# Antibody substitutions at the surface of PhoB

The target was the phosphate regulon transcriptional regulatory protein PhoB (SphR) from Actinomycetes.

Target sequence: MPAVRRLQLGSLTIDTGRLTVEIDDEEVHLTPTELRILMLLTEEPGNVYSREKMAYTVWGYQWAGDSRVVDVHIQRLRKKIGSTRIETVRGFGYRFAG

Starting antibody Fv, numbered sequentially along each chain: VH: EVKLEESGGGLVQPGGSMKLSCAASGFTFSDHLMDWVRQSPEKGLEWVAEILNADSSYATNYAESVKGRFTISRDDSRSVVYLQMNNLKPEDTGIYYCTGGLLEYWGQGTTLTVSS VL: DIVLTQSPASLAVSLGQRATISCRASESRSLLWNQLLNWFQQKAGQPPKFLIYAASNLASGVPARFSGSGSGTDFSLIIHPVEEDDTAVYFCQQTRSNSVTFGGGTKLEIK

Here is the predicted structure of the unmutated complex.
Amino acid sequence: MPAVRRLQLGSLTIDTGRLTVEIDDEEVHLTPTELRILMLLTEEPGNVYSREKMAYTVWGYQWAGDSRVVDVHIQRLRKKIGSTRIETVRGFGYRFAG
Amino acid sequence: EVKLEESGGGLVQPGGSMKLSCAASGFTFSDHLMDWVRQSPEKGLEWVAEILNADSSYATNYAESVKGRFTISRDDSRSVVYLQMNNLKPEDTGIYYCTGGLLEYWGQGTTLTVSS
Amino acid sequence: DIVLTQSPASLAVSLGQRATISCRASESRSLLWNQLLNWFQQKAGQPPKFLIYAASNLASGVPARFSGSGSGTDFSLIIHPVEEDDTAVYFCQQTRSNSVTFGGGTKLEIK
Repeated sequence: MPAVRRLQLGSLTIDTGRLTVEIDDEEVHLTPTELRILMLLTEEPGNVYSREKMAYTVWGYQWAGDSRVVDVHIQRLRKKIGSTRIETVRGFGYRFAG
Repeated sequence: EVKLEESGGGLVQPGGSMKLSCAASGFTFSDHLMDWVRQSPEKGLEWVAEILNADSSYATNYAESVKGRFTISRDDSRSVVYLQMNNLKPEDTGIYYCTGGLLEYWGQGTTLTVSS
Repeated sequence: DIVLTQSPASLAVSLGQRATISCRASESRSLLWNQLLNWFQQKAGQPPKFLIYAASNLASGVPARFSGSGSGTDFSLIIHPVEEDDTAVYFCQQTRSNSVTFGGGTKLEIK
């Protein structure tokens, strides 16, 4: 797939070429880690991603340790894009819900 | 030095059961997900099952071919991962590798033969 | 699941030359930085050895004559210069969430 792409998910827009996120056409500032998590979760909306696999994807093989660091970044991301867009699937991980 | 040592393989009849064990050392076992991967001449390398760490509530996933027949489990206090295999079929024959850290670390394998 | 197709099935390469092994994924929905396409080396009688992760990053202790490239659906493992110790079968492998698949392998022999 080309690296330059805009994803439109309701009011949320992710521009993968510019690395920008907008809600209702207003830019939302995300840290690189928050953006990587959002891009992972929106790769297949509705798919459930475990904390460990999210950590390997975001931080590579040298993170190996505390996958609960993902929870901190999910909490920060929810505050920025709305708490209902990312769902906790108890016992499994997280998914993008809209 | 990371070491993974599998045991429990052998010869078993179709429909039988077998439990594999994997003893781990040289890394913080409780922080890492663990997998079983098997290898046969006809199918090559085939992922079998995984079990995640406590932070992910020890969640498990299975290859469709073994779902309902195999159960992966772990004992973090002993640094051991297990694979309980029930209703074994000739197609389950192969070398079973214990792996850790999302396939970063591999054991030497233990051989399972399912034959009459 | 994602099917990984490797080519060639085998190759023989003269000492000091370049070996190129290809891996094609049946689909790619991953953004570039999310692709977990790894390579493994397996010598006769040994388990697979972690060689390259995320298409192009060398695992610890892997010599610089190994390299990986590619994105989307097309990936390559390159060995240059080839040494006798490189005789092995090479596998590509992908991970998504709950899907782990391997290529069929490519046997490399040194002439």

Every structure and change in binding described here was predicted by computation, and none was measured.

Step 1. Heavy L52R + N53T ranked far worse than the start. In CDR-H2, Leu52 had grazed target Ser50 and Glu52, while Asn53 had made a backbone hydrogen bond with that glutamate. The variant could not be placed reliably, so crowding by the long arginine and loss of the asparagine's contact both remained possible explanations.

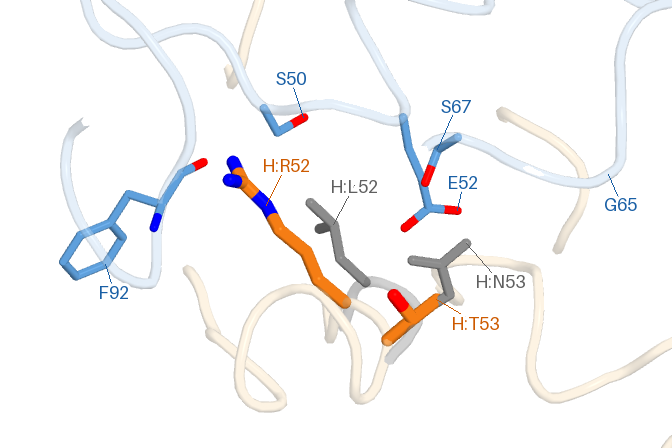
Heavy L52R + N53T laid onto the earlier pose near target Ser50 and Glu52, with old side chains gray, new ones orange and target residues blue. Only one of the repeated predictions is pictured each time, with dashes for its possible hydrogen bonds; the text follows the consensus of the predictions, so the two can differ.

Step 2. Heavy L52V left computed binding about the same. The smaller valine still brushed target Ser50 and Glu52. Heavy His32 gained a hydrogen bond to target Glu52 as heavy Asn53 lost its own, apparently an even exchange. The start remained the running best.

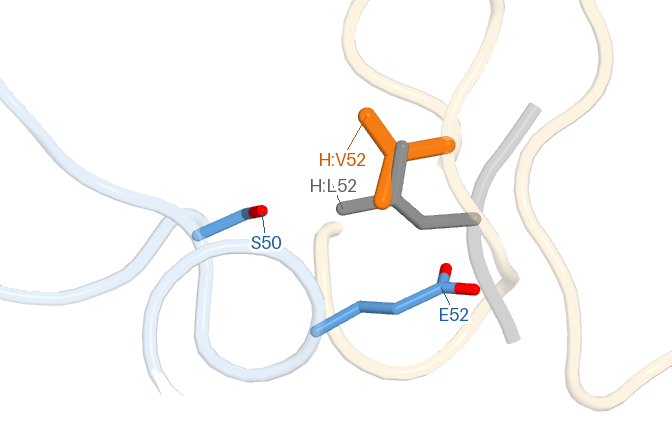
Heavy L52V beside target Ser50 and Glu52.

Step 3. With heavy L33F + light S30I, the modelled interaction got much weaker. Heavy Leu33, in CDR-H1, had rested against target Glu52 and Lys53, and light Ser30, in CDR-L1, had hydrogen-bonded to target Glu43. No dependable pose emerged. The ring may have been too bulky, and isoleucine had no hydroxyl to offer the glutamate.

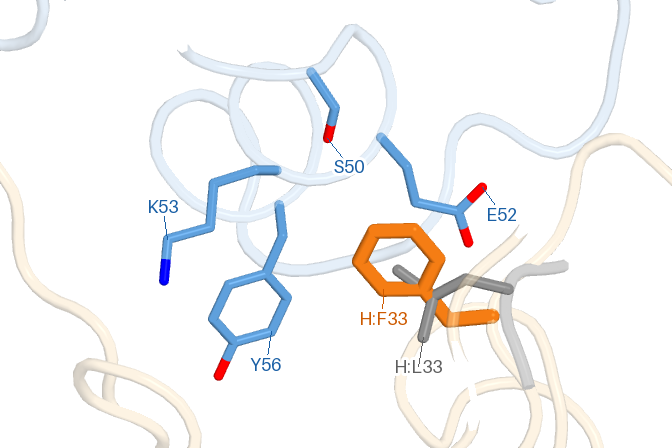
Heavy L33F with target Ser50, Glu52, Lys53 and Tyr56.

Step 4. Heavy D55E + light R29L was predicted to be damaging. Both original residues had formed salt bridges, heavy Asp55 with target Arg68 and light Arg29 with target Glu44. Glutamate kept the charge but lengthened the reach, while leucine removed the charge altogether. With the pose uncertain, neither could be singled out.

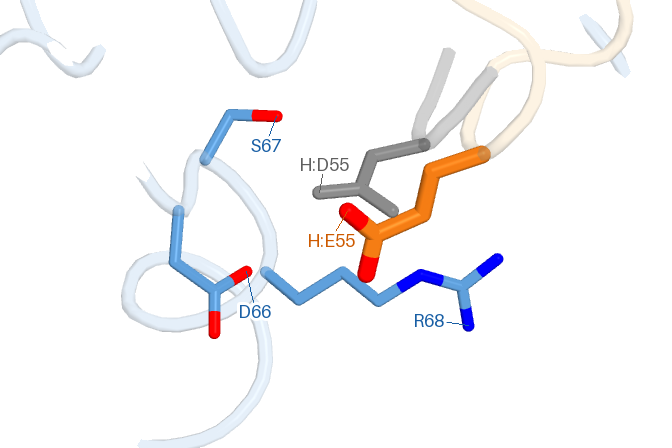
Heavy D55E laid onto the earlier pose near target Asp66, Ser67 and Arg68.

Step 5. Heavy D31G + L33I was predicted to be tolerated, with no gain. Glycine gave up the aspartate's contact with target Gly65. Isoleucine lost leucine's backbone hydrogen bond to target Glu52 but still lay against Glu52 and Lys53, suggesting that a similarly sized aliphatic side chain could fill this spot.

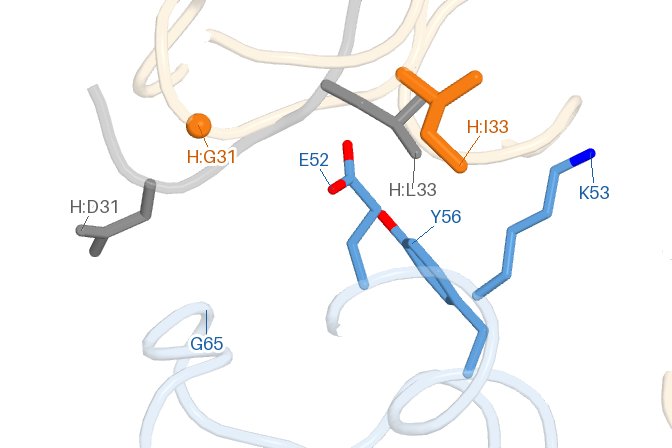
Heavy D31G + L33I with target Glu52, Lys53, Tyr56 and Gly65.

Step 6. Light N98V ranked about level with the running best. This CDR-L3 position only skimmed target Lys53, whether as asparagine or valine, so its polarity seemed to matter little here. In CDR-L1, light Leu32 gained contacts while light Trp33 lost some.

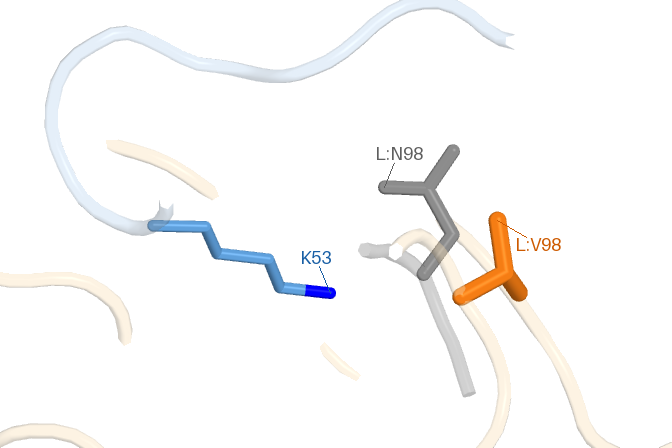
Light N98V beside target Lys53.

Step 7. Computed binding went down sharply with heavy L33P + light S30T, and the complex could not be modelled with confidence. Threonine retained a hydroxyl that might still have reached target Glu43. Proline, which lacks a backbone NH, seemed the likelier cause at a position whose backbone had bonded to target Glu52, though the pair was not separated.

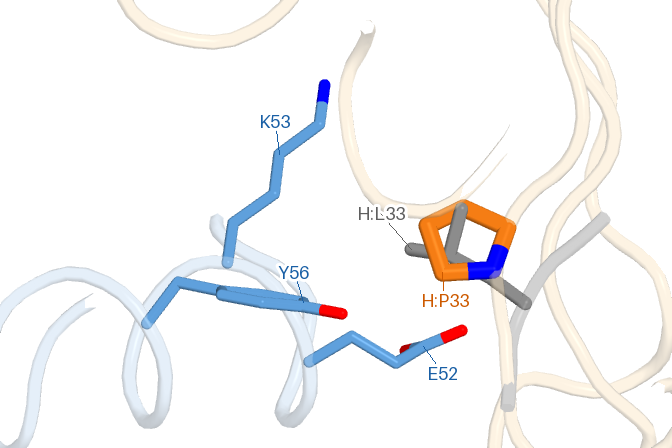
Heavy L33P with target Glu52, Lys53 and Tyr56.

Step 8. Heavy D31N made no appreciable difference to predicted binding. Aspartate had lain against target Gly65, and asparagine only brushed Gly65 and Glu52. Together with the earlier glycine, this suggested that the charge at heavy position 31 was dispensable.

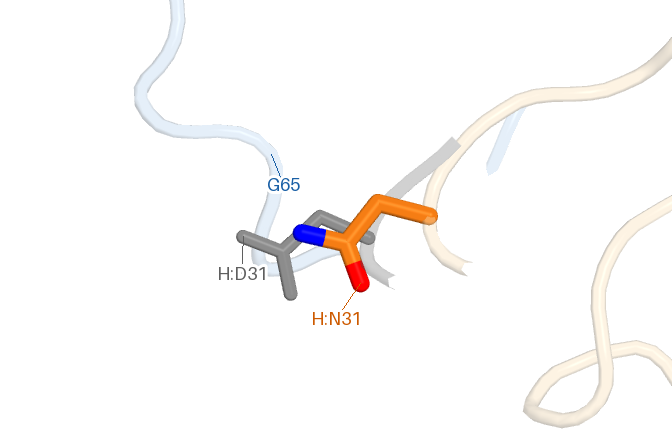
Heavy D31N beside target Gly65.

Step 9. The predicted effect of heavy S57L + light L36V was negative. Leucine touched target Gly91 as serine had, and light position 36 stayed at the fringe of target Thr57. Light Trp33 lost contact with target Arg36 and Met39, but that had also happened harmlessly in step 6, so the contacts did not explain the decline.

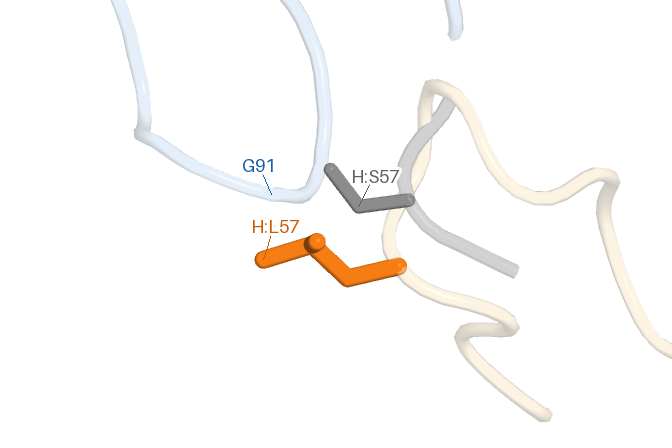
Heavy S57L beside target Gly91.

Step 10. Heavy D31E + L52S ranked worse and yielded no trustworthy pose. The original residues had touched target Gly65 and, lightly, Ser50 and Glu52. Each position had accepted other side chains, but a longer acid near target Glu52, or too little bulk at heavy position 52, may have been less suitable.

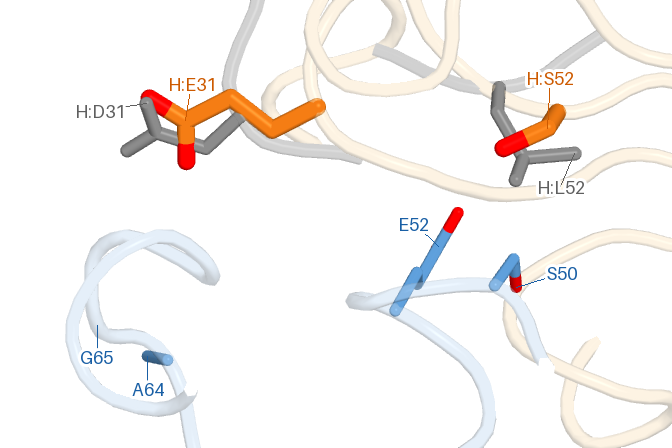
Heavy D31E + L52S with target Ser50, Glu52, Ala64 and Gly65.

Step 11. The modelled interaction became far weaker with heavy L33Y + light N98V, leaving the binding position unresolved. Since the light substitution alone had been neutral, the evidence pointed to the tyrosine. Like phenylalanine, it probably needed more room than leucine had occupied against target Glu52 and Lys53.

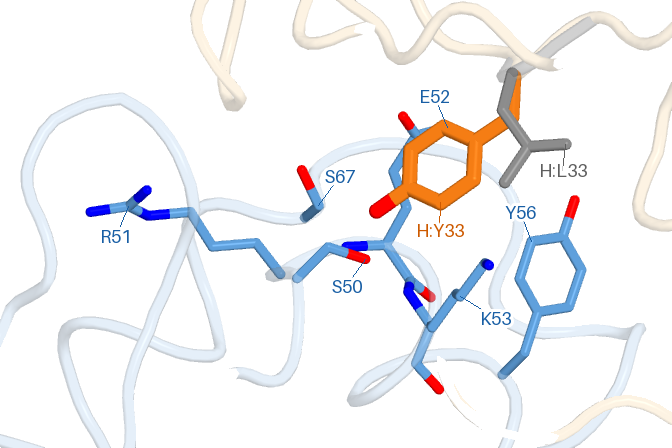
Heavy L33Y laid onto the earlier pose near target Glu52, Lys53 and Tyr56.

Step 12. Heavy H32V + L52N was predicted to be severely damaging. His32 had hydrogen-bonded to target Tyr56, which a valine side chain could not do, and asparagine replaced the leucine near target Ser50 and Glu52. Losing the histidine was a plausible cause, but no reliable structure or single substitution confirmed it.

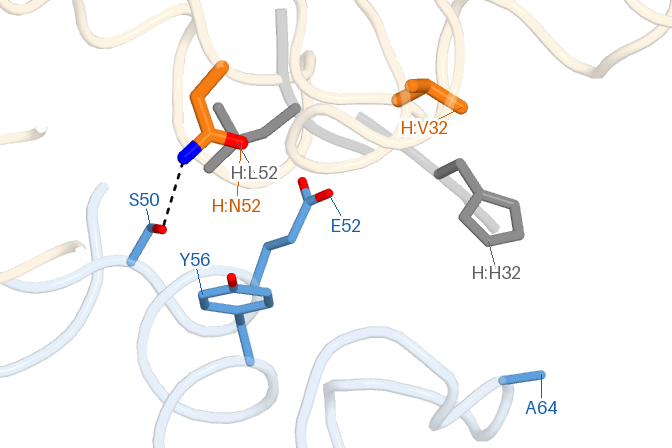
Heavy H32V + L52N with target Ser50, Glu52, Tyr56 and Ala64.

Step 13. Computed binding held steady with heavy S56G. Serine had made only glancing contact with target Arg51, Glu52 and Gly91, and glycine did likewise with Gly91 and Phe92. The side chain appeared to contribute little, and the start was still the running best.

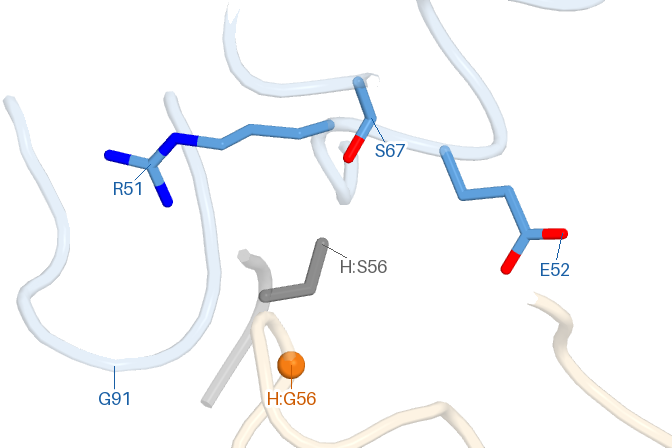
Heavy S56G with target Arg51, Glu52, Ser67 and Gly91.

Step 14. Heavy L52Q + L102Y ranked better and became the running best. Glutamine turned a marginal contact with target Ser50 into a hydrogen bond. In CDR-H3, tyrosine kept leucine's contacts with target Tyr56 and Tyr61, including the backbone hydrogen bond to Tyr61, and also reached Lys53. An amide suited the serine's hydroxyl, and a broad ring suited the aromatic patch, so either or both could have helped.

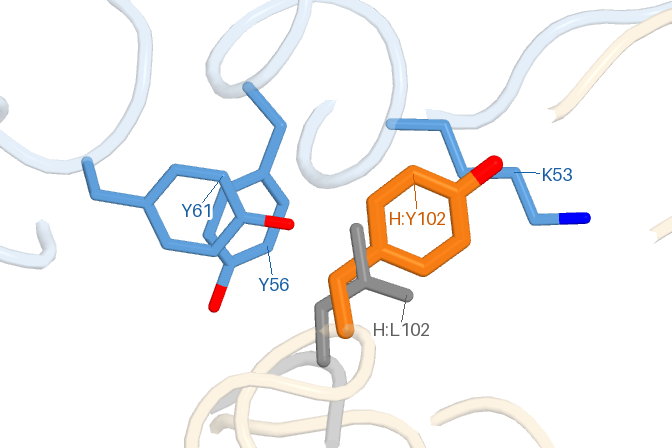
Heavy L102Y with target Lys53, Tyr56 and Tyr61.

Step 15. Computed binding went down when heavy E104P + light L31P was added, and the pair was dropped. Heavy Pro104 still touched target Tyr61, while light Pro31 kept target Met39 but lost Thr16. Heavy Tyr102 lost its backbone hydrogen bond to target Tyr61, and heavy Leu33 slipped off target Glu52 and Lys53. Proline may have distorted CDR-H3.

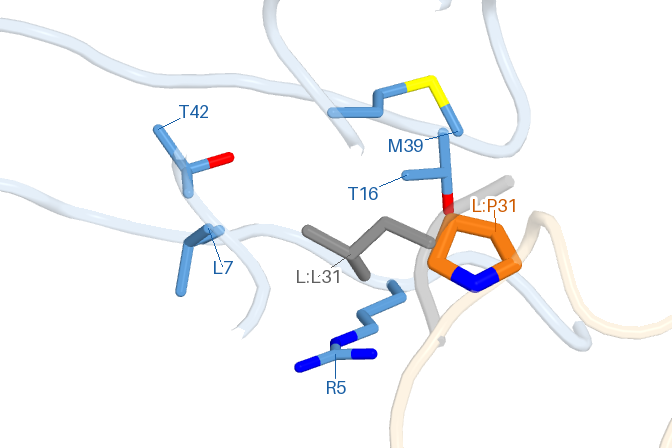
Light L31P with target Arg5, Leu7, Thr16, Met39 and Thr42.

Step 16. Light L31P + Q35N was predicted to be advantageous, and both were carried forward. This time Pro31 kept target Thr16 and lost Met39, while light position 35 had no consistent contact before or after. Light Ser30 settled against target Glu43 and light Trp33 hydrogen-bonded to the target Arg36 backbone, although light Arg96 lost its bridge to target Glu43. The benefit may have come from reshaping CDR-L1, and it cast further suspicion on heavy E104P in step 15.

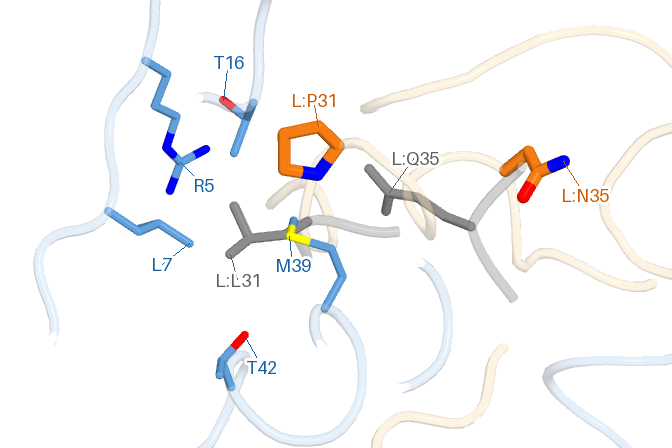
Light L31P + Q35N with target Arg5, Leu7, Thr16, Met39 and Thr42.

Step 17. Light W33L made the modelled interaction stronger and was kept. Tryptophan had spread across target Arg36, Met39, Leu40, Thr57 and Val58, whereas leucine touched only Met39 and Leu40. However, light Pro31 regained target Met39, and light Leu32 formed a backbone hydrogen bond with target Arg36. The smaller side chain probably let the whole loop sit better against this helix.

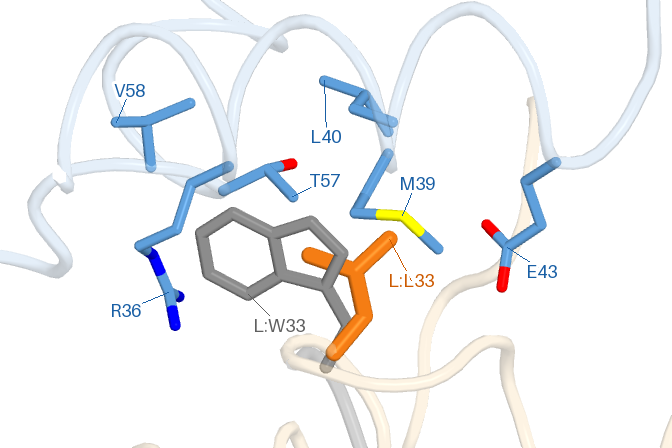
Light W33L with target Arg36, Met39, Leu40, Glu43, Thr57 and Val58.

The best design overall carried heavy L52Q + L102Y and light L31P + W33L + Q35N. It ranked far better than the start, with moderate confidence in its predicted interface.

Final sequence: VH: EVKLEESGGGLVQPGGSMKLSCAASGFTFSDHLMDWVRQSPEKGLEWVAEIQNADSSYATNYAESVKGRFTISRDDSRSVVYLQMNNLKPEDTGIYYCTGGYLEYWGQGTTLTVSS VL: DIVLTQSPASLAVSLGQRATISCRASESRSPLLNNLLNWFQQKAGQPPKFLIYAASNLASGVPARFSGSGSGTDFSLIIHPVEEDDTAVYFCQQTRSNSVTFGGGTKLEIK

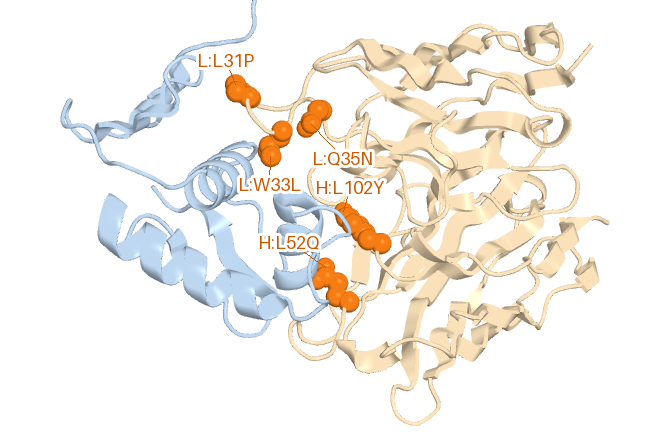
The final complex, with the target pale blue, the binder pale orange and side chains that differ from the start as orange spheres.

For the heavy chain, the predictions favored leucine or isoleucine at position 33 against target Glu52 and Lys53, with Tyr102 across target Lys53, Tyr56 and Tyr61. Polar partners surrounded this center: heavy His32 for target Glu52, heavy Gln52 for target Ser50, and heavy Ser57 for the target Gly91 backbone. The acids heavy Glu50 and Asp55 met target Lys53 and Arg68.

For the light chain, they favored compact nonpolar residues, Pro31, Leu32 and Leu33, over the patch around target Met39 and Leu40. Light Arg29, Ser30 and Arg96 supplied positive charge and hydrogen bonds to target Glu43, while light Phe50 and Tyr53 lay against target Tyr61.

The predictions argued against aromatic rings or proline at heavy 33 and against tryptophan's bulk at light 33 in the final loop. Less certainly, since these changes came only in pairs, they discouraged proline at heavy 104 and the removal of heavy His32 or light Arg29.